# A nanobody at the strand edge of a cofactor biosynthesis protein

A lysine on an exposed loop marks this site on a dinitrogenase iron-molybdenum cofactor biosynthesis protein from Spirochaetota. It offers a binder a charged tip, a greasy stem and polar backbone groups. Beside it runs a strand of mixed hydrophobic and acidic residues. The structures and the verdicts on binding described here all come from computation, with nothing measured.

Target sequence: MKTAIPTNDKISISNVFGRAEYFAIFDESGIVEILDNRENAKLPGGAGINTAQALIKNEVNRIITIDFGPKAKDTIKDRNIEVIMVKEEKTINDLIKQYK

Starting nanobody (VHH): QVQLQESGGGLVQAGGSLRLSCAASGRTSSIDLMGWFRQAPGKEREFVAAILWIYGSTKYVDSVKGRFTISRDNSKNTVYLEMNSLKPEDTAVYYCGAGRPGNLQKPGAEQYDYWGQGTQVTVSS

Predicted structure:
Amino acid sequence: MKTAIPTNDKISISNVFGRAEYFAIFDESGIVEILDNRENAKLPGGAGINTAQALIKNEVNRIITIDFGPKAKDTIKDRNIEVIMVKEEKTINDLIKQYK
Amino acid sequence: QVQLQESGGGLVQAGGSLRLSCAASGRTSSIDLMGWFRQAPGKEREFVAAILWIYGSTKYVDSVKGRFTISRDNSKNTVYLEMNSLKPEDTAVYYCGAGRPGNLQKPGAEQYDYWGQGTQVTVSS
Repeated sequence: MKTAIPTNDKISISNVFGRAEYFAIFDESGIVEILDNRENAKLPGGAGINTAQALIKNEVNRIITIDFGPKAKDTIKDRNIEVIMVKEEKTINDLIKQYK
Repeated sequence: QVQLQESGGGLVQAGGSLRLSCAASGRTSSIDLMGWFRQAPGKEREFVAAILWIYGSTKYVDSVKGRFTISRDNSKNTVYLEMNSLKPEDTAVYYCGAGRPGNLQKPGAEQYDYWGQGTQVTVSS
């Protein structure tokens, strides 16, 4: 299971999904990748769509995020990707411990 | 700019141990990934081990698993490679690399933007 968490500082979950600068990617062994999303984050429009597409291309199966817009939802439709919505800012390490 | 300086290489008997160090200086806050590669004469540079700087996650080439350990000391901006149970096949110049896309699942040298000058490890039988 490959899980993505949006982040701007590589320590805490970001309040935004499509315009997050990075994604921390983890599996059962721990964090395996820091995905650079800054080109998508700077887009004048379509950041959510392009970010979701980048996660599909990265073979992500699960997204843990505070925010997840309707266009990103449509982009991952029929892709067997679980979205877990969290309500408060937490560290990436705490989220990994909680969701493994 | 990031500068990398390796140390700790040398001559050791088979079965022996060495500890390599790689000190990073300059604009180190942009580094996601640090790794060790090695190159024997007439061969291509081979991935040995890598560590994600912030998280501490590691990856090893199969031939060194259980014998080599990569670790980091964030306070010194330094990465280490503890090499135990050394074999003549481990003889090579060892290079430290640092890079900005941090992907442990891709062991290729193309991820690394900065390299040290290398340190020779020679394992005699």

Residues are numbered sequentially along each chain, without an antibody numbering scheme. In the starting model, the nanobody's CDR1 and CDR2 loops gather around that lysine, target Lys10, while CDR3 follows the target strand from Val32 to Ile34. Every substitution is in the nanobody, and each trial is made on the running best and compared with it.

## The strand and its flanks

Trial 1 combines Leu52His/Pro101Asn/Gly102Phe. Leu52 in CDR2 rests against target Ile31 and Val32. In CDR3, Pro101 has no lasting contact, while Gly102 shares a backbone hydrogen bond with target Ile34. Predicted affinity decreases sharply, and the variant cannot be placed reliably on the target. A polar ring in a hydrophobic patch and a bulky one beside the strand are both plausible causes, but the trial cannot separate the substitutions.

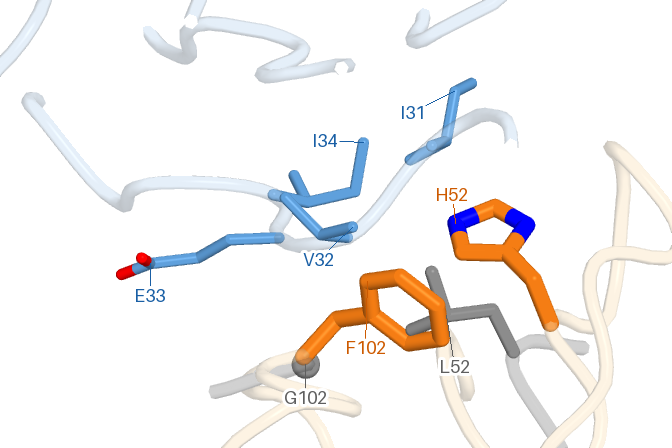
Gly102Phe and Leu52His near target Ile31, Val32, Glu33 and Ile34, with old side chains gray, new ones orange and target residues blue. Throughout, dashed lines are the polar contacts of just the one model drawn; the text follows the consensus of the predictions, so the two can differ.

In trial 2, Arg100Trp replaces a CDR3 arginine that lies close to the like charge of target Arg38. The result is a decrease in predicted affinity. The tryptophan lies against target Tyr22 and Arg38, and the pairing of positive charges is gone. Both changes look helpful, so the contacts do not explain the loss.

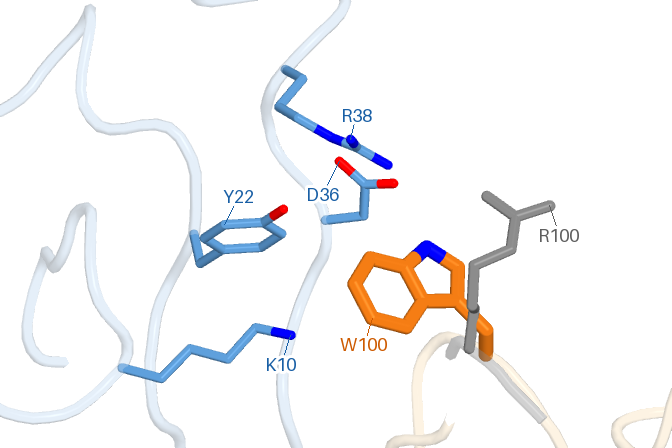
Arg100Trp with target Lys10, Tyr22, Asp36 and Arg38.

Trial 3 makes Gly102Gln alone, at the glycine whose backbone bonds to target Ile34. Predicted affinity decreases steeply, and no dependable complex emerges. Glutamine has the backbone groups needed for the same bond, so the likely difficulty is its side chain. Glycine fits where there is little room and adopts backbone angles that strain other residues.

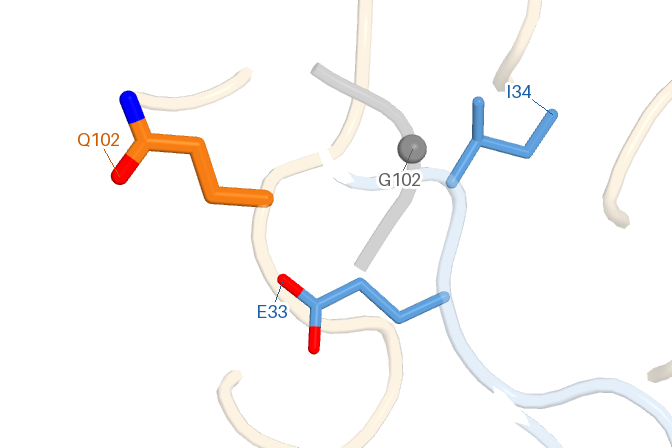
Gly102Gln, overlaid on the earlier design's pose, beside target Glu33 and Ile34.

Gly102Pro, in trial 4, puts a rigid ring at the same link to target Ile34. A large decrease in predicted affinity follows, with the binding geometry left uncertain. Proline restricts the backbone and has no amide hydrogen to donate. That residues as different as glutamine and proline both fare badly suggests a need for glycine's small size or flexibility.

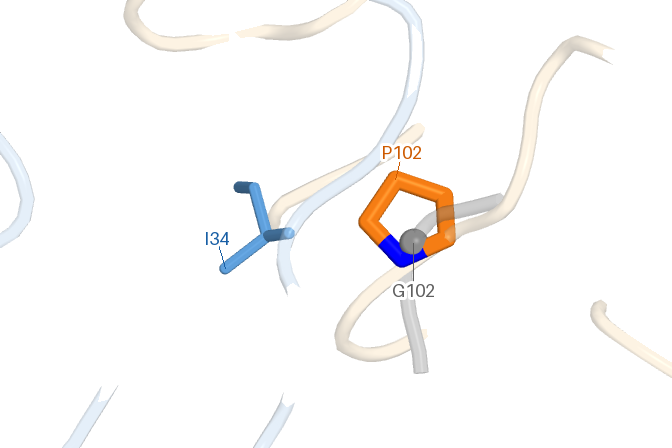
Gly102Pro next to target Ile34.

Trial 5 tests Leu52Glu, exchanging the leucine that covers target Ile31 and Val32 for an acid. Predicted affinity decreases greatly, and the model finds no convincing placement. Burying a carboxylate against hydrocarbon costs it its water without supplying a partner. This position probably needs a nonpolar side chain, which would also fit the result with histidine in trial 1.

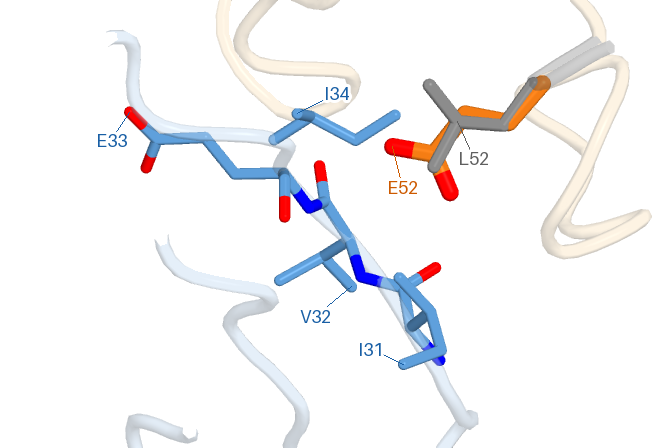
Leu52Glu, superimposed on the earlier design's pose, with target Ile31, Val32, Glu33 and Ile34.

In trial 6, Asn103Ser shortens the CDR3 residue that leans on target Glu33. Predicted affinity increases, and this variant becomes the running best. Serine touches the same glutamate, so no new partner accounts for the gain. A smaller polar side chain may simply sit more easily between the backbone bonds made by nanobody residues 102 and 104.

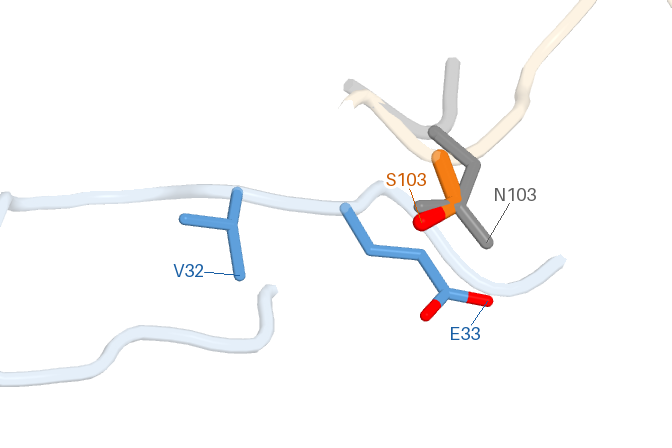
Asn103Ser beside target Val32 and Glu33.

## The charged rim

Trial 7 reverses a charge with Arg100Glu. In the running best, which now carries Ser103, Arg100 has no persistent target contact. Here predicted affinity decreases. The glutamate forms a salt bridge with target Arg38, but nanobody Tyr55 loses its packing against target Lys10. An exposed salt bridge often yields little because water competes for both charges, and this one may not repay the adjustment elsewhere.

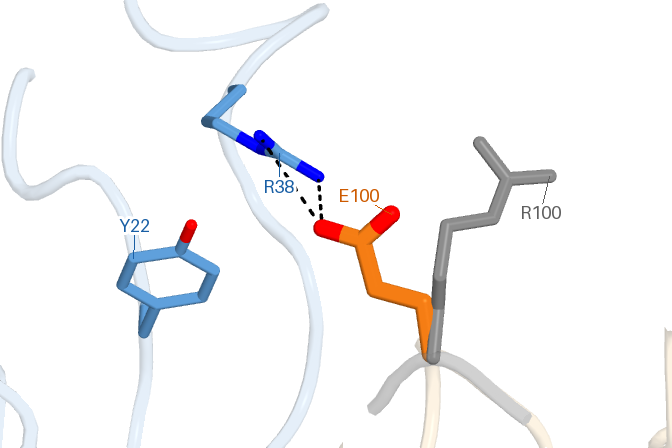
Arg100Glu with target Tyr22 and Arg38.

Trial 8 brings together Asp32Ala/Arg100Glu/Gln105Glu. Nanobody Asp32, in CDR1, makes a salt bridge with target Lys10 and touches Ile34. Arg100 has no settled partner, and Gln105 in CDR3 hydrogen-bonds to target Asp27 while resting on Val32. Predicted affinity increases, and all three substitutions join Ser103 in the running best.

Nanobody Ala32 now nestles against target Lys10 and Ile34. Glu100 bridges to target Arg38 and hydrogen-bonds through its backbone to Lys10. Glu105 keeps the contact with target Val32 and gains a salt bridge to Lys2, although it lies near the like charges of Asp27 and Glu33.

Neighbouring residues adjust as well. The backbone of nanobody Ser30 bonds to target Lys10, and nanobody Pro101 leaves target Ile34. Nanobody Tyr55 trades its packing against target Lys10 and Ile34 for the helix residues Ile92 and Asn93. Since Arg100Glu alone was unfavorable, the gain appears to depend on one or both of its companions, but no single substitution can take the credit.

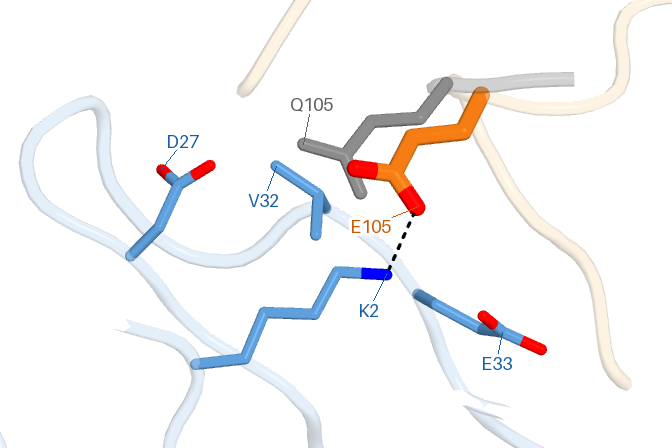
Gln105Glu among target Lys2, Asp27, Val32 and Glu33.

## The CDR2 tyrosine and the CDR3 backbone

Trial 9 introduces Leu104Pro in CDR3, where the leucine both touches target Val32 and shares a backbone hydrogen bond with it. Predicted affinity decreases drastically, and the model offers no trustworthy arrangement of the two proteins. Proline is still nonpolar, so the likelier problem is the backbone: its ring removes the amide hydrogen and can bend the chain away from a partner strand.

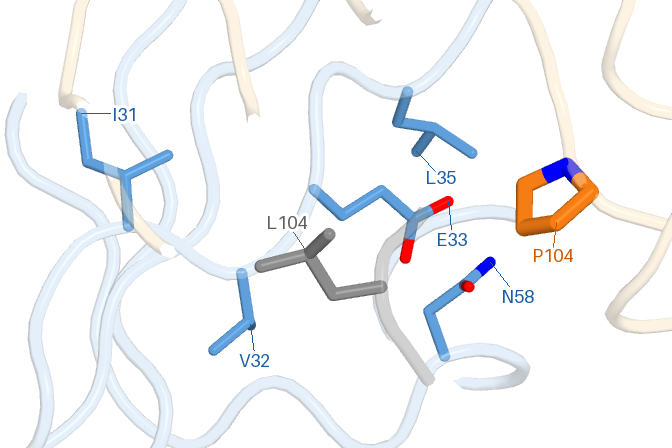
Leu104Pro, placed on the earlier design's pose, near target Ile31, Val32, Glu33, Leu35 and Asn58.

Trial 10 combines Tyr55Gln/Glu100Thr/Ser103Gly. Tyr55 in CDR2 hydrogen-bonds to the backbone of target Lys10 and lies against Ile31, Ile92 and Asn93. Glu100 engages target Lys10 and Arg38, and Ser103 touches target Glu33. The decrease in predicted affinity is large, and the nanobody's position becomes uncertain. The variant gives up an aromatic ring and a charge while loosening CDR3, and any of these could contribute.

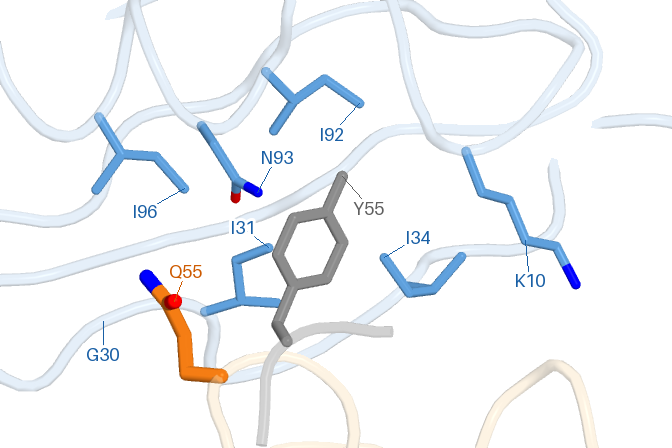
Tyr55Gln with target Lys10, Ile31, Ile34, Ile92 and Asn93.

In trial 11, Tyr55Met alone replaces the ring that spans target Lys10, Ile31, Ile92 and Asn93. Predicted affinity decreases by a wide margin. Methionine retains only the contact with target Ile31, and nanobody Pro101 loses touch with target Tyr22. Hydrophobicity alone seems insufficient, since tyrosine also supplies a broad, rigid face and a hydroxyl that can reach the target backbone.

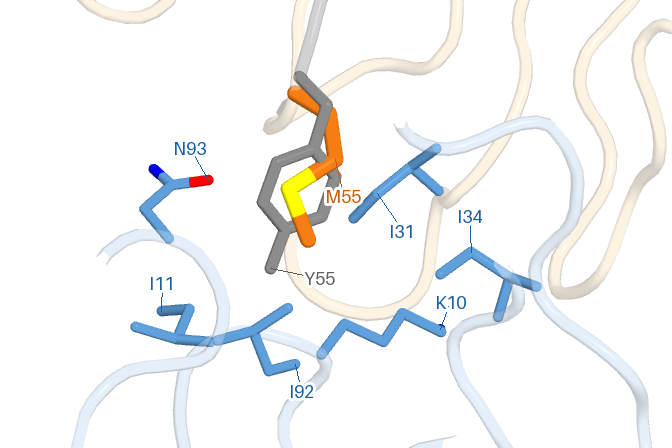
Tyr55Met amid target Lys10, Ile11, Ile31, Ile34, Ile92 and Asn93.

Trial 12 makes Tyr55Val/Gly102Asn/Glu105Tyr. These replace the tyrosine between the target's Lys10 loop and helix, the glycine bonded to target Ile34, and the glutamate paired with target Lys2. Predicted affinity decreases heavily, with no credible bound structure. Positions 55 and 102 have each proved sensitive alone, so the result says little about tyrosine at 105.

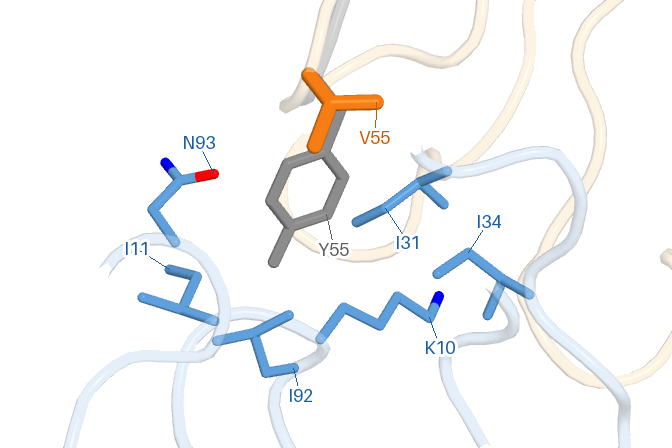
Tyr55Val, overlaid on the earlier design's pose, with target Lys10, Ile31, Ile34, Ile92 and Asn93.

Tyr55Glu, in trial 13, places an acid where the ring meets target Ile31, Ile92 and Asn93 and bonds to the Lys10 backbone. There is a steep decrease in predicted affinity, and the complex is poorly defined. Despite the nearby lysine, glutamate probably suits this spot badly, as it puts a charge among isoleucines and cannot cover them as a ring does.

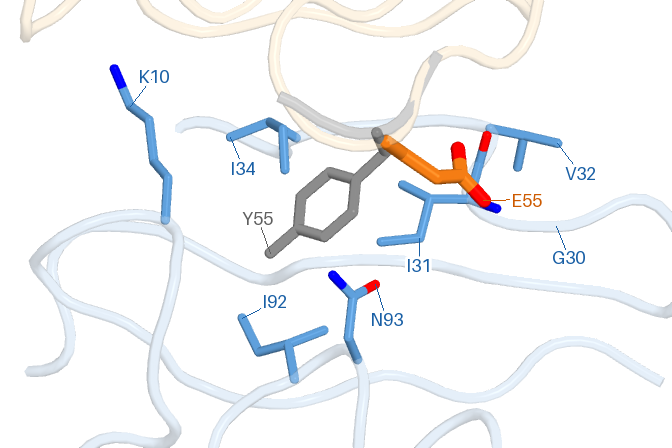
Tyr55Glu, superimposed on the earlier design's pose, near target Lys10, Ile31, Ile34, Ile92 and Asn93.

Trial 14 tests Pro101Ala in CDR3, where the proline now sits against target Tyr22 and Asp36. Predicted affinity increases, and Ala101 is carried into the running best. Alanine keeps both neighbours and also reaches target Ile34, although nanobody Lys106 loses a salt bridge with target Glu33. Removing the ring may let the loop settle closer to the strand, just ahead of the backbone bond made by Gly102.

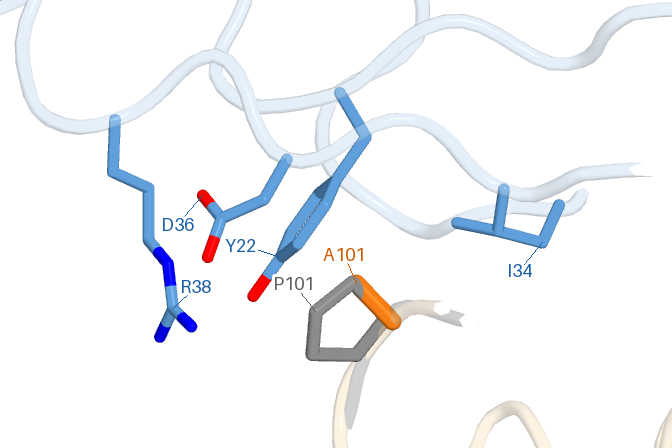
Pro101Ala with target Tyr22, Ile34, Asp36 and Arg38.

In trial 15, Tyr55Asp puts a short acid in place of the tyrosine that joins target Lys10 and Ile31 to Ile92 and Asn93. Predicted affinity decreases greatly. The aspartate touches target Ile31 and hydrogen-bonds to its backbone, but the nanobody shifts, and its Ala32 and Ile54 both come away from target Lys10. The tyrosine may therefore help hold its neighbours in position.

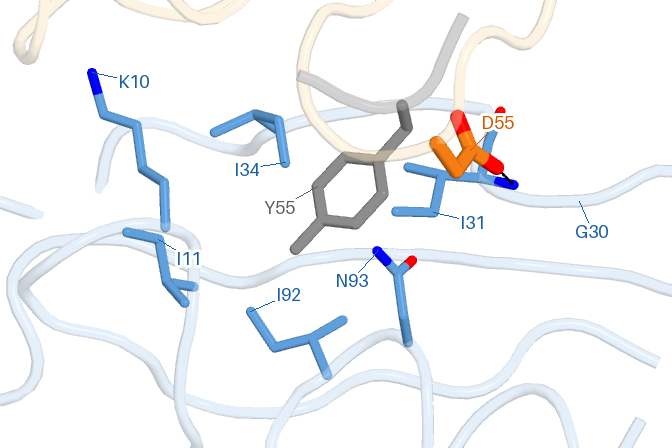
Tyr55Asp among target Lys10, Gly30, Ile31, Ile34, Ile92 and Asn93.

Trial 16 makes Leu104Val, trimming the residue that meets target Val32 through both side chain and backbone. Predicted affinity is essentially unchanged, and the running best keeps leucine. Valine preserves both interactions. Nanobody Ser103 gains a hydrogen bond to the backbone of target Val32, and nanobody Lys106 regains its salt bridge with target Glu33. Nanobody Glu105 moves away from both target Lys2 and Glu33. Set beside the proline result, this suggests that backbone pairing matters more at 104 than side-chain length.

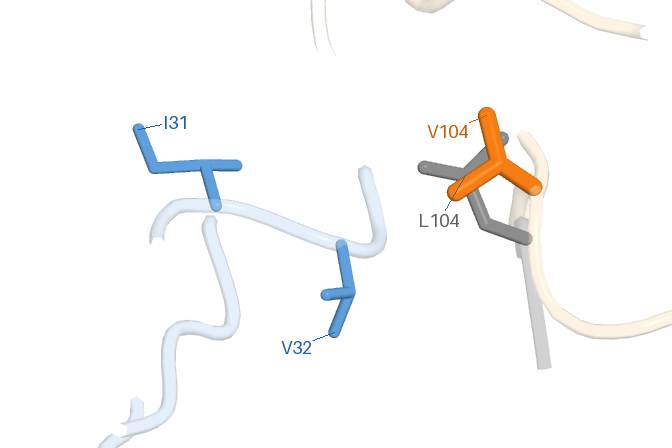
Leu104Val beside target Ile31 and Val32.

Trial 17 uses Tyr55Thr, offering a much shorter hydroxyl-bearing residue in place of the one that reaches target Lys10, Ile31, Ile92 and Asn93. A large decrease in predicted affinity results. Threonine touches only target Ile31. Its hydroxyl presumably falls short of the Lys10 backbone, and, like the other replacements here, it lacks the ring that extends to the helix.

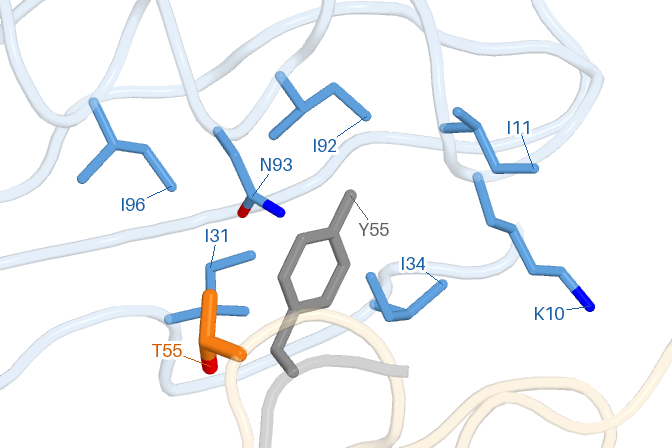
Tyr55Thr with target Lys10, Ile31, Ile34, Ile92, Asn93 and Ile96.

## Polar contacts around the edge

Trial 18 combines Ser30Asn/Ser57Ala/Glu105Lys. Ser30 in CDR1 bonds through its backbone to target Lys10, and Ser57 in CDR2 hydrogen-bonds to the backbone of target Ile31. Glu105 pairs with target Lys2 and touches Val32, close to Asp27 and Glu33. Predicted affinity decreases sharply, leaving no reliable model of the complex. Losing the hydroxyl at 57 or facing target Lys2 with another lysine could be responsible, but none of the substitutions is tested alone.

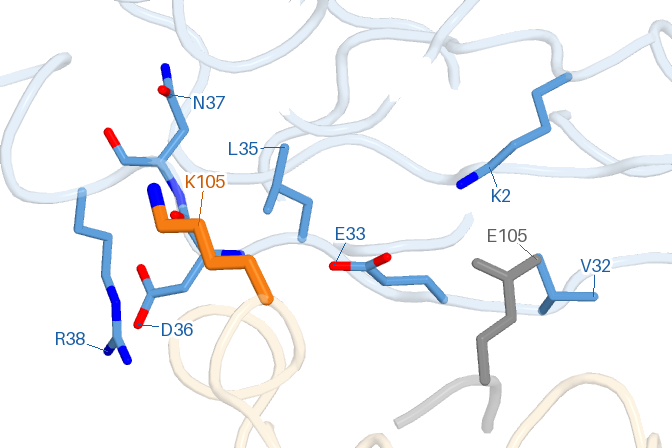
Glu105Lys, placed on the earlier design's pose, near target Lys2, Val32, Glu33 and Asp36.

In trial 19, Glu100Phe replaces the glutamate that bridges to target Arg38 and bonds through its backbone to Lys10. The predicted affinity decreases. Phenylalanine keeps the backbone bond but loses the salt bridge and gains no packing in return. The charge pair probably helps in this setting, although trial 7 shows that it is no advantage in every background.

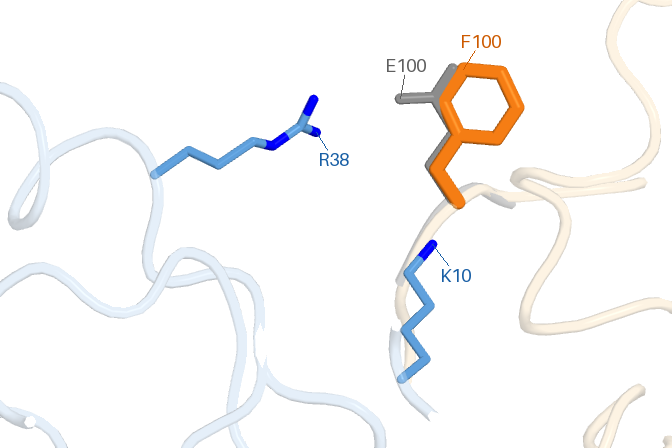
Glu100Phe with target Lys10 and Arg38.

## What the target asks of a binder

The overall best is the design from trial 14, carrying Asp32Ala/Arg100Glu/Pro101Ala/Asn103Ser/Gln105Glu. Its predicted affinity is far higher than that of the starting nanobody, and its interface is modelled with confidence.

Final nanobody: QVQLQESGGGLVQAGGSLRLSCAASGRTSSIALMGWFRQAPGKEREFVAAILWIYGSTKYVDSVKGRFTISRDNSKNTVYLEMNSLKPEDTAVYYCGAGEAGSLEKPGAEQYDYWGQGTQVTVSS

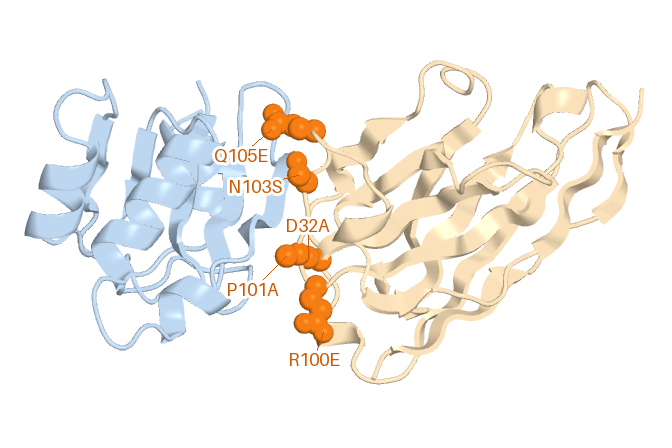
The whole final complex, with the target pale blue, the nanobody pale orange and side chains that differ from the start as orange spheres.

The predictions favor a CDR3 that lies closely along the target strand, with the backbones of Gly102 and Leu104 bonded to target Ile34 and Val32. Position 102 favors glycine, while 104 accepts leucine or valine. Small residues suit the positions beside them, with alanine at 101 and serine at 103.

In CDR2, they favor nonpolar Leu52 over target Ile31 and Val32, and Tyr55 reaching from the target's Lys10 backbone to Ile92 and Asn93. No tested replacement matches that tyrosine, though no other aromatic residue was tried there. Nanobody Ile54 against target Lys10 and Ser57 bonded to target Ile31 complete this face, without having been tested individually.

At the rim, the predictions favor nanobody Ala32, Glu100 and Glu105 as a set, with the alanine against target Lys10 and the acids facing target Arg38 and Lys2. They weigh against proline at 102 or 104, a side chain at 102, acids at 52 or 55, and large aromatic rings at 100. On this target, an added salt bridge or hydrophobic contact is best judged together with its effect on the strand pairing and the seating of the tyrosine.